The target is the sensory transduction protein regX3, a bacterial protein.

Target sequence: MILLLDERQQEELAQYLLERTTKTRTETMCFHLKHNWKQDSPLTEFQEGDLYICLEYRRVIVHEQEIALTIKEFDILLLLIMNPNRVFTYEVIMDLVWNEDYTYYSRKAINNHVCNLRKKLKTEPGDPDYIKSVTGIGYKFALP

Starting antibody Fv, the first incumbent (H: heavy chain, L: light chain, each numbered sequentially from its first residue): VH: QVQLVQSGGGLVKPGGSLRLSCAASGFNIGYYSMSWIRQAPGKGLEWVSDIRYSGSSTEYADFVKGRLTISRDNVKNSMYLHMNSLRVEDTAVYYCARQGIRDGVWGQGTLVTVSA VL: EIVMTQSPGTLSLSPGETATLSCRASQMIDIFFLAWYQQRRGQAPRLLIYGASSRHTDTPDRFRGSGSGTDFILTISRLEPEDFAVYYCQYSKRGLKTFGQGTKLEIK

In silico complex, binder last:
Amino acid sequence: MILLLDERQQEELAQYLLERTTKTRTETMCFHLKHNWKQDSPLTEFQEGDLYICLEYRRVIVHEQEIALTIKEFDILLLLIMNPNRVFTYEVIMDLVWNEDYTYYSRKAINNHVCNLRKKLKTEPGDPDYIKSVTGIGYKFALP
Amino acid sequence: QVQLVQSGGGLVKPGGSLRLSCAASGFNIGYYSMSWIRQAPGKGLEWVSDIRYSGSSTEYADFVKGRLTISRDNVKNSMYLHMNSLRVEDTAVYYCARQGIRDGVWGQGTLVTVSA
Amino acid sequence: EIVMTQSPGTLSLSPGETATLSCRASQMIDIFFLAWYQQRRGQAPRLLIYGASSRHTDTPDRFRGSGSGTDFILTISRLEPEDFAVYYCQYSKRGLKTFGQGTKLEIK
């Protein structure tokens, strides 16, 4: 069974990703102003097991250790964790993370980024796998 | 509904041994690193030990290294602190905890008293 | 190693007042690993503030965390009787785990 983002979730993620794809020399300052936190302002945070993500600060932490991700790796992880156990097809991932049409080369690009992402999230050999492949279809974030 | 329930503890003489138990409910400890923290009577909190998911990676505070051993049984959804060669200064309430950025799940505490 | 130093050691106030508790790190720290705990008499510690300024679930609005670098503050407005307890700051990053010594907030 293939699970897709609902319309509201797609809109929220698309807005976030669109803001990130409009790069300029002042992009960091504009991003900072949009996400300038206030006292008591809520953050957009996700936690599953020892994996913690904060969108506004672009922080990924596994068991007291910060994990440095590339822009694409972070955006893929964020997409998947927003809807645990929902399968995101290669086409949806390409559209939402890259803002590009799915092409002959897209699957390899996605797989390479996910491979690197999975490796970085495993800080020790016994660490859990959070991201599951759905063969021929795409990826999902798996809850325990 | 997420909770840690502790058992074990009690009175032992110096040089004695105990095993503290910490049983989790409402979550699978196989996806979490777990900790022991202690508090001597009237004193502050002191980190004791951590254990990673598989049990193969452990860390200990310097003052307890070599005498205390942390372990876990993910099938029983439980964590343990094996205490050997106990000293009077090990007298404390021992807490198990699941600690993370947004996490603060603590057991109720187990008193260990070491006295002649 | 990092040392977390809390001040004052004891703070005596009345209900309705505002408490200001300080926690200082011996070096620059990453705020995401800075937490505040409350421990009421006879109870296990409970998480109040994580990431230096974010309130944990069930933490009342009157609790506010702030600070960066080496200096961190817990502010408790409109003190209630249940707020008179011991407060610990904690820094917990891989290899660098420590509690402050605590601040006891007591009724004047």
């Amino acid at each position: 069974m293939i699970l897709l983002l609902d319309e509201r979730q797609q809109e929220e993620l698309a807005q976030y990703l669109l803001e990130r794809t409009t790069k300029t020399r002042t992009e960091t300052m504009c991003f900072h102003l949009k996400h300038n936190w206030k006292q008591d302002s809520p953050l957009t945070e996700f936690q599953e097991g020892d994996l913690y993500i904060c969108l506004e600060y672009r922080r990924v932490i596994v068991h007291e250790q910060e994990i440095a991700l590339t822009i694409k790796e972070f955006d893929i992880l964020l997409l998947l964790i927003m809807n645990p156990n929902r399968v995101f097809t290669y086409e949806v991932i390409m559209d939402l993370v890259w803002n590009e049409d799915y092409t002959y080369y897209s699957r390899k690009a996605i797989n390479n980024h996910v491979c690197n992402l999975r490796k970085k999230l495993k800080t020790e050999p016994g660490d859990p796998d959070y991201i599951k492949s759905v063969t021929g279809i795409g990826y999902k974030f798996a809850l325990p | 509904q997420v909770q840690l329930v502790q058992s074990g503890g009690g009175l032992v003489k110096p040089g004695g041994s105990l095993r503290l138990s910490c049983a989790a409910s409402g979550f699978n400890i196989g996806y979490y690193s777990m900790s022991w923290i202690r508090q001597a009577p009237g004193k502050g909190l002191e980190w004791v030990s951590d254990i990673r998911y598989s049990g193969s990676s452990t860390e200990y505070a310097d003052f307890v290294k070599g005498r205390l051993t942390i372990s876990r049984d993910n099938v029983k959804n439980s964590m343990y602190l094996h205490m050997n060669s106990l000293r009077v200064e090990d007298t404390a309430v021992y807490y198990c905890a699941r600690q993370g950025i947004r996490d603060g799940v603590w057991g109720q505490g187990t008193l260990v008293t070491v006295s002649a | 190693e990092i040392v977390m130093t809390q001040s004052p050691g004891t703070l005596s106030l009345s209900p309705g007042e505002t408490a200001t508790l300080s926690c200082r790190a011996s070096q620059m720290i990453d705020i995401f690993f800075l937490a505040w705990y409350q421990q009421r008499r006879g109870q296990a510690p409970r998480l109040l503030i994580y990431g230096a300024s974010s309130r944990h679930t069930d933490t009342p609005d009157r609790f506010r965390g702030s600070g960066s670098g080496t200096d961190f503050i817990l502010t408790i407005s409109r003190l209630e009787p249940e707020d008179f307890a011991v407060y610990y700051c904690q820094y917990s990053k891989r290899g660098l785990k420590t509690f402050g010594q605590g601040t006891k907030l007591e009724i004047k």

All structures and binding outcomes described here are computed by models; none has been measured.

### Candidate 1: H:Tyr31→Asn / H:Arg52→Lys

This candidate pairs H:Tyr31→Asn in CDR-H1 with H:Arg52→Lys in CDR-H2. It ranks lower than the incumbent in the predictions, so the starting design stays. H:Tyr31 packs against target Pro144, whereas Asn31 only grazes Gly49, Asp50 and Pro144. H:Arg52 packs on His63 and Glu124, hydrogen-bonds to Thr123 and forms salt bridges with Glu124 and Asp127. Lys52 keeps the packing and the Glu124 salt bridge but loses the other two links, while H:Tyr53 gains packing on His63. Lysine keeps the positive charge, yet here it seems to satisfy fewer partners than arginine. The two mutations arrive together, so their shares of the loss cannot be separated.

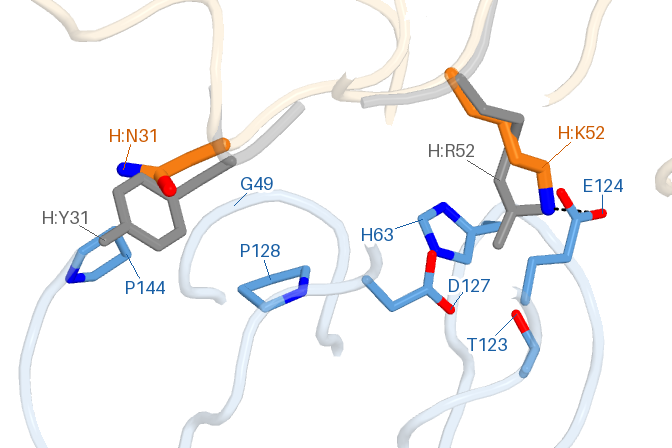
Close-up of H:Tyr31→Asn and H:Arg52→Lys near target Gly49, His63, Glu124, Asp127 and Pro144, with old side chains in gray, new ones in orange and target residues in blue. Here and below, any dashes link polar atoms that lie close in one sampled model; the text goes by what most predictions agree on, which may be fewer bonds.

### Candidate 2: H:Tyr53→Lys

The mutation H:Tyr53→Lys, in CDR-H2, is expected to hurt binding badly, and the incumbent is kept. H:Tyr53 hydrogen-bonds to target Asp50 and packs on Asp50, Asp127 and Pro128. Lys53 retains that packing, trades the hydrogen bond for a salt bridge with Asp50, and adds a hydrogen bond to Tyr130. Meanwhile, neighboring H:Arg52 loses its hydrogen bond to Thr123 and its salt bridge with Asp127. A second positive charge may disturb H:Arg52, though the contacts alone do not account for so large a drop.

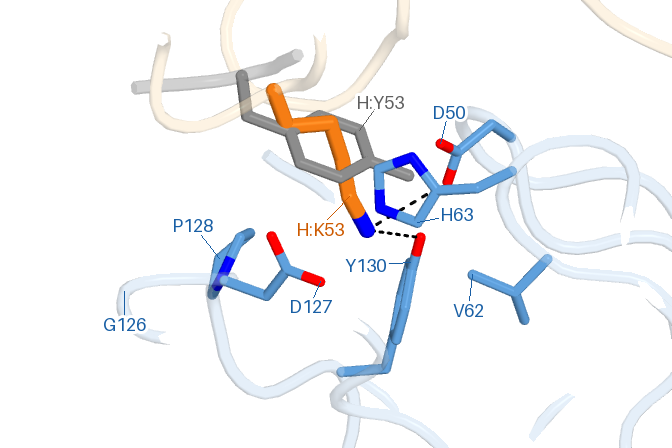
Close-up of H:Tyr53→Lys near target Asp50, Asp127, Pro128 and Tyr130.

### Candidate 3: H:Tyr31→Phe

With H:Tyr31→Phe, a CDR-H1 mutation that removes only a hydroxyl group, the predicted rank is about level with the incumbent, which remains in place. Both side chains pack on target Pro144, and no other contact shifts. The hydroxyl probably contributes little here, since the tyrosine makes no hydrogen bond through it in the modelled interface.

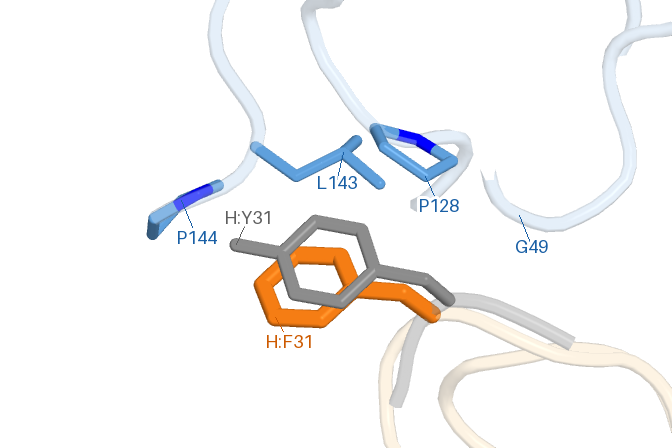
Close-up of H:Tyr31→Phe near target Gly49, Pro128, Leu143 and Pro144.

### Candidate 4: H:Ile101→Phe

H:Ile101→Phe changes one hydrophobic side chain for a larger, aromatic one in CDR-H3. Predicted binding is about the same, and the incumbent is not replaced. Isoleucine and phenylalanine both pack on target Tyr52 and Ile61. The one recorded loss is elsewhere, where L:Phe32 no longer packs on Cys54. This patch appears to accept either hydrophobic shape.

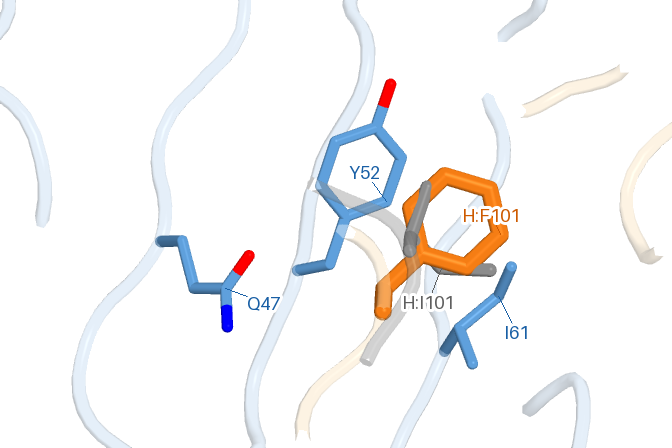
Close-up of H:Ile101→Phe near target Gln47, Tyr52 and Ile61.

### Candidate 5: H:Ile101→Glu

At the same CDR-H3 position, H:Ile101→Glu introduces a negative charge. The candidate ranks far lower in the predictions and is set aside. H:Ile101 packs on target Tyr52 and Ile61; Glu101 has no reliably modelled position, and that packing disappears. A charged side chain is a poor substitute for a hydrophobic one against Ile61, which likely explains at least part of the loss.

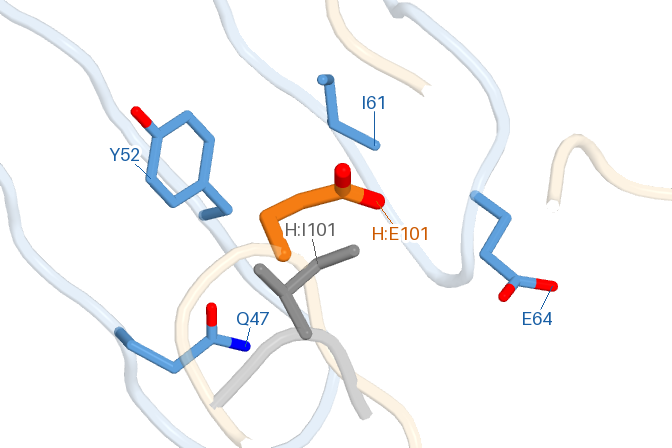
Close-up of H:Ile101→Glu near target Gln47, Tyr52, Ile61 and Glu64.

### Candidate 6: H:Tyr53→Arg

H:Tyr53→Arg places the other long, positively charged side chain at this CDR-H2 position. It is expected to hurt, though less severely than lysine there, and the incumbent stands. Arg53 still packs on target Asp50, Asp127 and Pro128, forms salt bridges with both aspartates and hydrogen-bonds to Tyr130. H:Ser54 also gains packing on Gly126, but H:Arg52 loses its salt bridge with Asp127. The new arginine may be competing with H:Arg52 for the same acid, so that charge is partly moved rather than added.

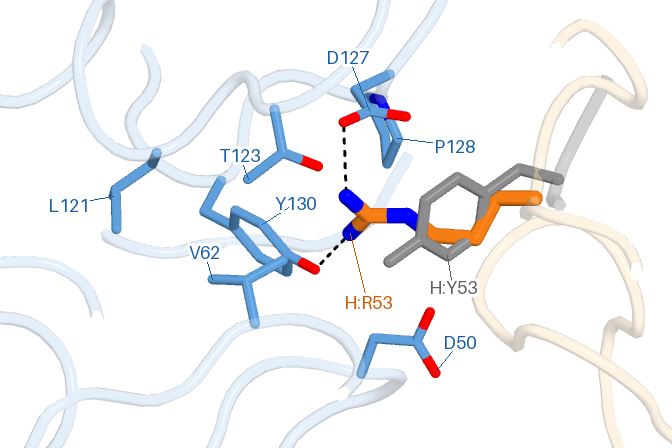
Close-up of H:Tyr53→Arg near target Asp50, Asp127, Pro128 and Tyr130.

### Candidate 7: H:Tyr31→Asn / L:Arg55→Gln

Here H:Tyr31→Asn in CDR-H1 is combined with L:Arg55→Gln in CDR-L2. The pair ranks higher in the predictions and becomes the new incumbent. H:Tyr31 packs on target Pro144; Asn31 instead packs on Leu143, and its side chain hydrogen-bonds to the backbone of Pro144. L:Arg55 forms a salt bridge with target Asp40, while Gln55 makes no lasting contact. The small polar asparagine may suit this loop, but nothing isolates its effect from that of L:Gln55.

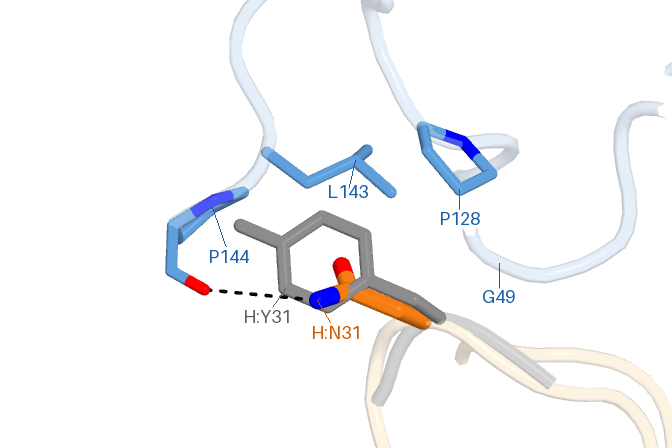
Close-up of H:Tyr31→Asn near target Gly49, Pro128, Leu143 and Pro144.

### Candidate 8: H:Arg102→Gly

H:Arg102→Gly strips the side chain from a CDR-H3 residue. Predicted binding falls far below the incumbent's, so the mutation is not carried forward. H:Arg102 packs on target Glu45 and Tyr52, and its backbone hydrogen-bonds to Gln47. Gly102 has no dependable placement, and all of these contacts go. Glycine offers neither bulk nor positive charge beside Glu45, and its flexibility may also unsettle the loop.

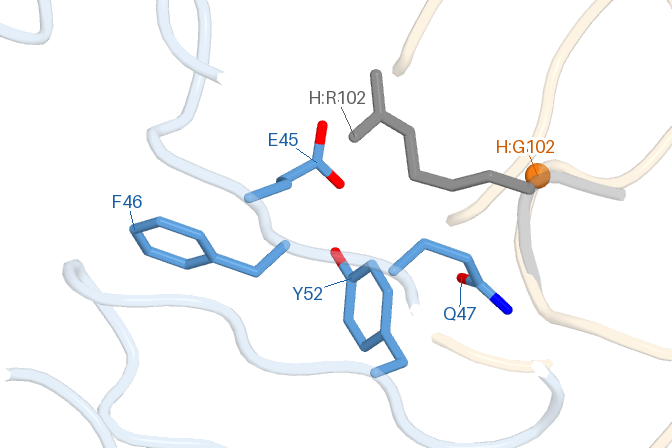
Close-up of H:Arg102→Gly near target Glu45, Phe46, Gln47 and Tyr52.

### Candidate 9: H:Gly100→Thr

H:Gly100→Thr adds a small, branched side chain in CDR-H3. It is expected to help, and the candidate takes over as incumbent. H:Gly100 hardly meets target Gln47, whereas Thr100 packs against it, and H:Arg102 now packs on Gln47 too. The likely reason is simply added contact surface where glycine has no side chain to offer.

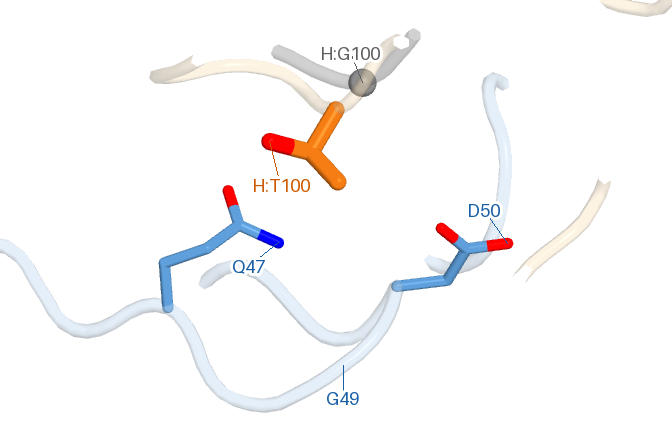
Close-up of H:Gly100→Thr near target Gln47, Gly49 and Asp50.

### Candidate 10: L:Tyr50→Met

L:Tyr50→Met alters a light-chain framework residue. The candidate ranks lower in the predictions, leaving the incumbent unchanged. L:Tyr50 hydrogen-bonds to target Glu45 and packs on it; Met50 holds no stable contact. Two hydrogen bonds appear elsewhere, one between the backbones of H:Asn31 and Asp50 and one from L:Ser92 to Glu64, but they do not appear to compensate. Methionine's nonpolar side chain cannot replace the polar link to Glu45.

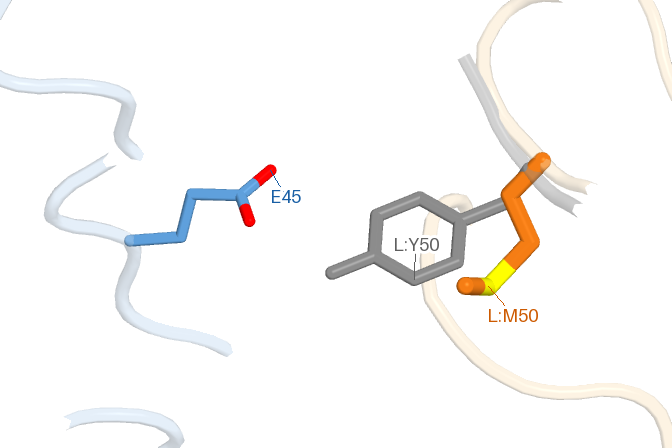
Close-up of L:Tyr50→Met near target Glu45.

### Candidate 11: H:Ser57→Thr

H:Ser57→Thr adds one methyl group in CDR-H2. There is no clear predicted change, and the incumbent is retained. Both residues hydrogen-bond to target Glu124, and Thr57 also packs on it. H:Arg102 gains a side-chain hydrogen bond to the backbone of Glu45. These extra contacts bring no visible benefit; perhaps the shared hydroxyl group already does most of what this position can do.

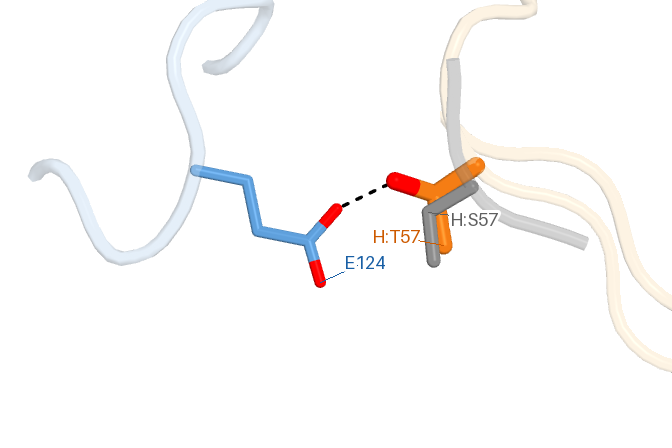
Close-up of H:Ser57→Thr near target Glu124.

### Candidate 12: H:Arg52→Ser / L:Phe33→Val

This candidate joins H:Arg52→Ser in CDR-H2 with L:Phe33→Val in CDR-L1. Together they are expected to hurt binding severely, and neither is kept. H:Arg52 hydrogen-bonds to target Thr123, packs on Glu124 and forms salt bridges with Glu124 and Asp127; L:Phe33 packs on Ile61 and Glu64. Neither replacement settles into a trustworthy position, and both sets of contacts vanish. Loss of charge on one side and of aromatic bulk on the other could each matter, but the pair does not show how much.

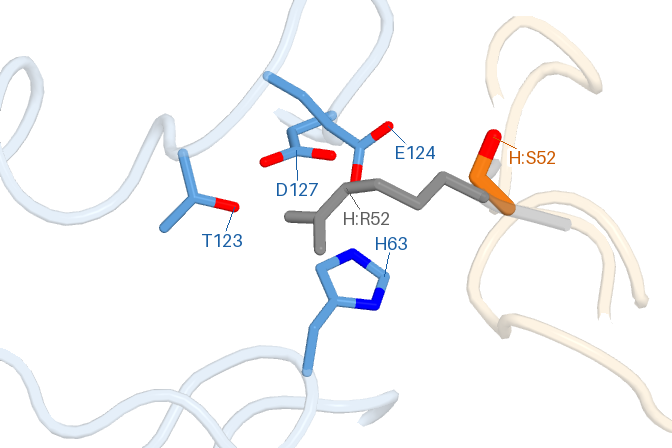
Close-up of H:Arg52→Ser near target His63, Thr123, Glu124 and Asp127.

### Candidate 13: L:Phe32→Gln

L:Phe32→Gln exchanges an aromatic side chain in CDR-L1 for a polar one. It ranks lower in the predictions, and the incumbent holds. L:Phe32 packs on target Tyr52, Cys54, Tyr57, Arg59 and Ile61. Gln32 packs only on Arg59 and hydrogen-bonds to Tyr52, while H:Arg102 gains a side-chain hydrogen bond to the backbone of Glu45. The new polar links probably do not repay the loss of broad aromatic packing.

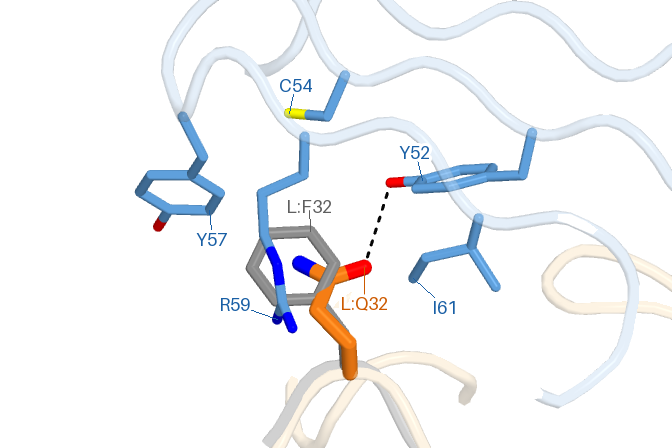
Close-up of L:Phe32→Gln near target Tyr52, Cys54, Tyr57, Arg59 and Ile61.

### Candidate 14: L:Ser92→Thr

L:Ser92→Thr is a small enlargement in CDR-L3. The predictions place it level with the incumbent, which is kept. Either side chain only skims target Glu64. Elsewhere, H:Tyr53 gains a hydrogen bond to His63 and packing on it, and H:Arg102 gains a side-chain hydrogen bond to the backbone of Glu45. Against that, H:Ser33 stops packing on His63, and L:Arg94 loses its hydrogen bond to Gln65. These distant shifts may roughly cancel.

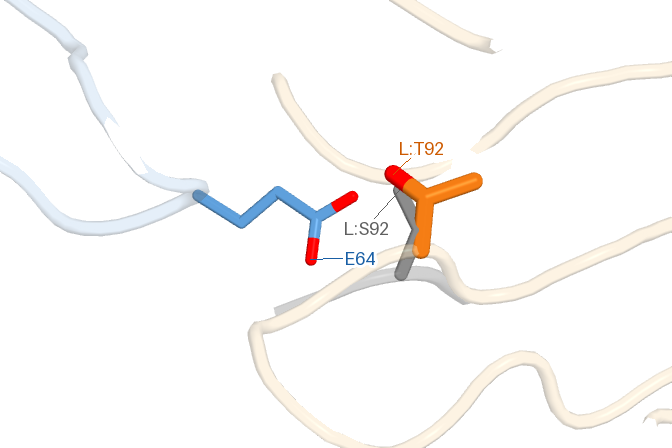
Close-up of L:Ser92→Thr near target Glu64.

### Candidate 15: H:Ser33→Phe

H:Ser33→Phe puts a large aromatic side chain in CDR-H1. The candidate ranks higher in the predictions and becomes the incumbent. H:Ser33 hydrogen-bonds to target Asp50 and His63 and packs on His63. Phe33 keeps the backbone hydrogen bond to Asp50 and the packing, but not the side-chain hydrogen bonds. Nearby, H:Thr100 gains a hydrogen bond to Gln47, and H:Ser56 exchanges one to the backbone of Pro125 for one to Glu124; H:Arg52 loses its link to Thr123. Greater aromatic surface against His63 plausibly outweighs the lost polar contacts.

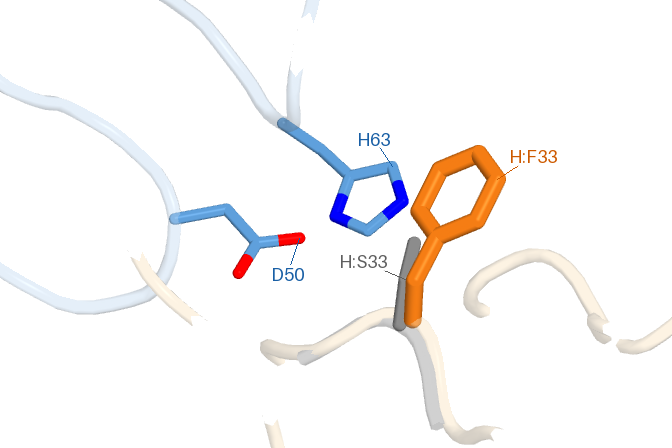
Close-up of H:Ser33→Phe near target Asp50 and His63.

### Candidate 16: L:Arg94→Asn

L:Arg94→Asn replaces a long, charged CDR-L3 side chain with a short, neutral one. Its predicted rank is about the same, so the incumbent remains. L:Arg94 shares a backbone-to-backbone hydrogen bond with target Glu64 and packs on it. Asn94 still hydrogen-bonds to Glu64 through its own backbone but loses the packing. That backbone link may be the more important part of this contact.

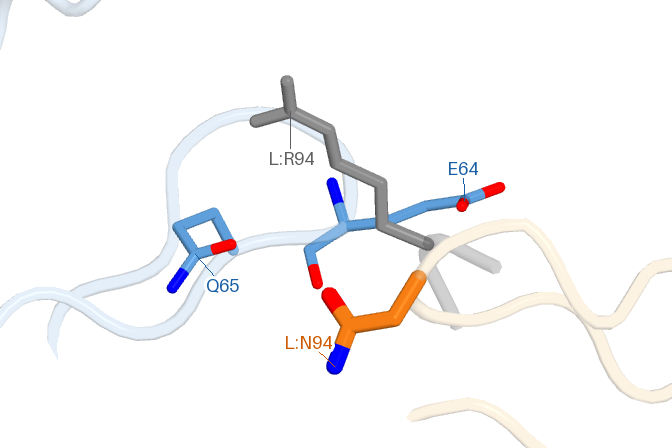
Close-up of L:Arg94→Asn near target Glu64 and Gln65.

### Final design

The best design is candidate 15, which carries H:Tyr31→Asn, L:Arg55→Gln, H:Gly100→Thr and H:Ser33→Phe. It ranks far above the starting design in the predictions.

Final sequence: VH: QVQLVQSGGGLVKPGGSLRLSCAASGFNIGNYFMSWIRQAPGKGLEWVSDIRYSGSSTEYADFVKGRLTISRDNVKNSMYLHMNSLRVEDTAVYYCARQTIRDGVWGQGTLVTVSA VL: EIVMTQSPGTLSLSPGETATLSCRASQMIDIFFLAWYQQRRGQAPRLLIYGASSQHTDTPDRFRGSGSGTDFILTISRLEPEDFAVYYCQYSKRGLKTFGQGTKLEIK

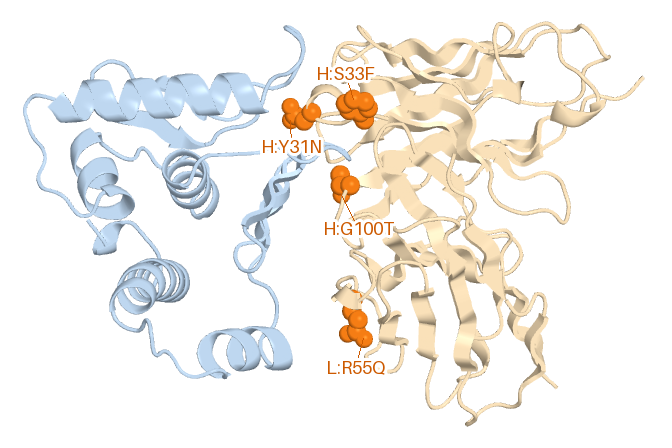
The whole final complex, with the target in pale blue, the binder in pale orange and the side chains that differ from the start as orange spheres.

### What this target wants from a binder

The predictions favor a hydrophobic center with polar and charged contacts around it. Against target Tyr52 and Ile61, H:101 should be hydrophobic: isoleucine and phenylalanine rank alike, while glutamate is strongly disfavored. L:32 should stay aromatic, as glutamine loses too much packing. L:Phe33 probably belongs to the same patch, but it is tested only alongside a change at H:52.

Around that center, H:102 favors arginine beside Glu45, and glycine should be avoided. L:50 favors tyrosine, which both packs on Glu45 and hydrogen-bonds to it. Arginine at H:52 reaches Glu124 and Asp127; lysine and serine both appear in lower-ranked pairs, so its importance is likely but not isolated. Acidic neighbors do not make every positive charge welcome: at H:53, tyrosine outranks both lysine and arginine.

Added contact helps at two positions, with threonine at H:100 against Gln47 and phenylalanine at H:33 against His63. At H:31, tyrosine and phenylalanine are equivalent. Asparagine there appears in one lower-ranked pair and one higher-ranked pair, so its own value remains open, as does that of glutamine at L:55. Serine or threonine serves equally at H:57 and L:92, and L:94 tolerates asparagine as well as arginine, leaving these positions free for other design needs.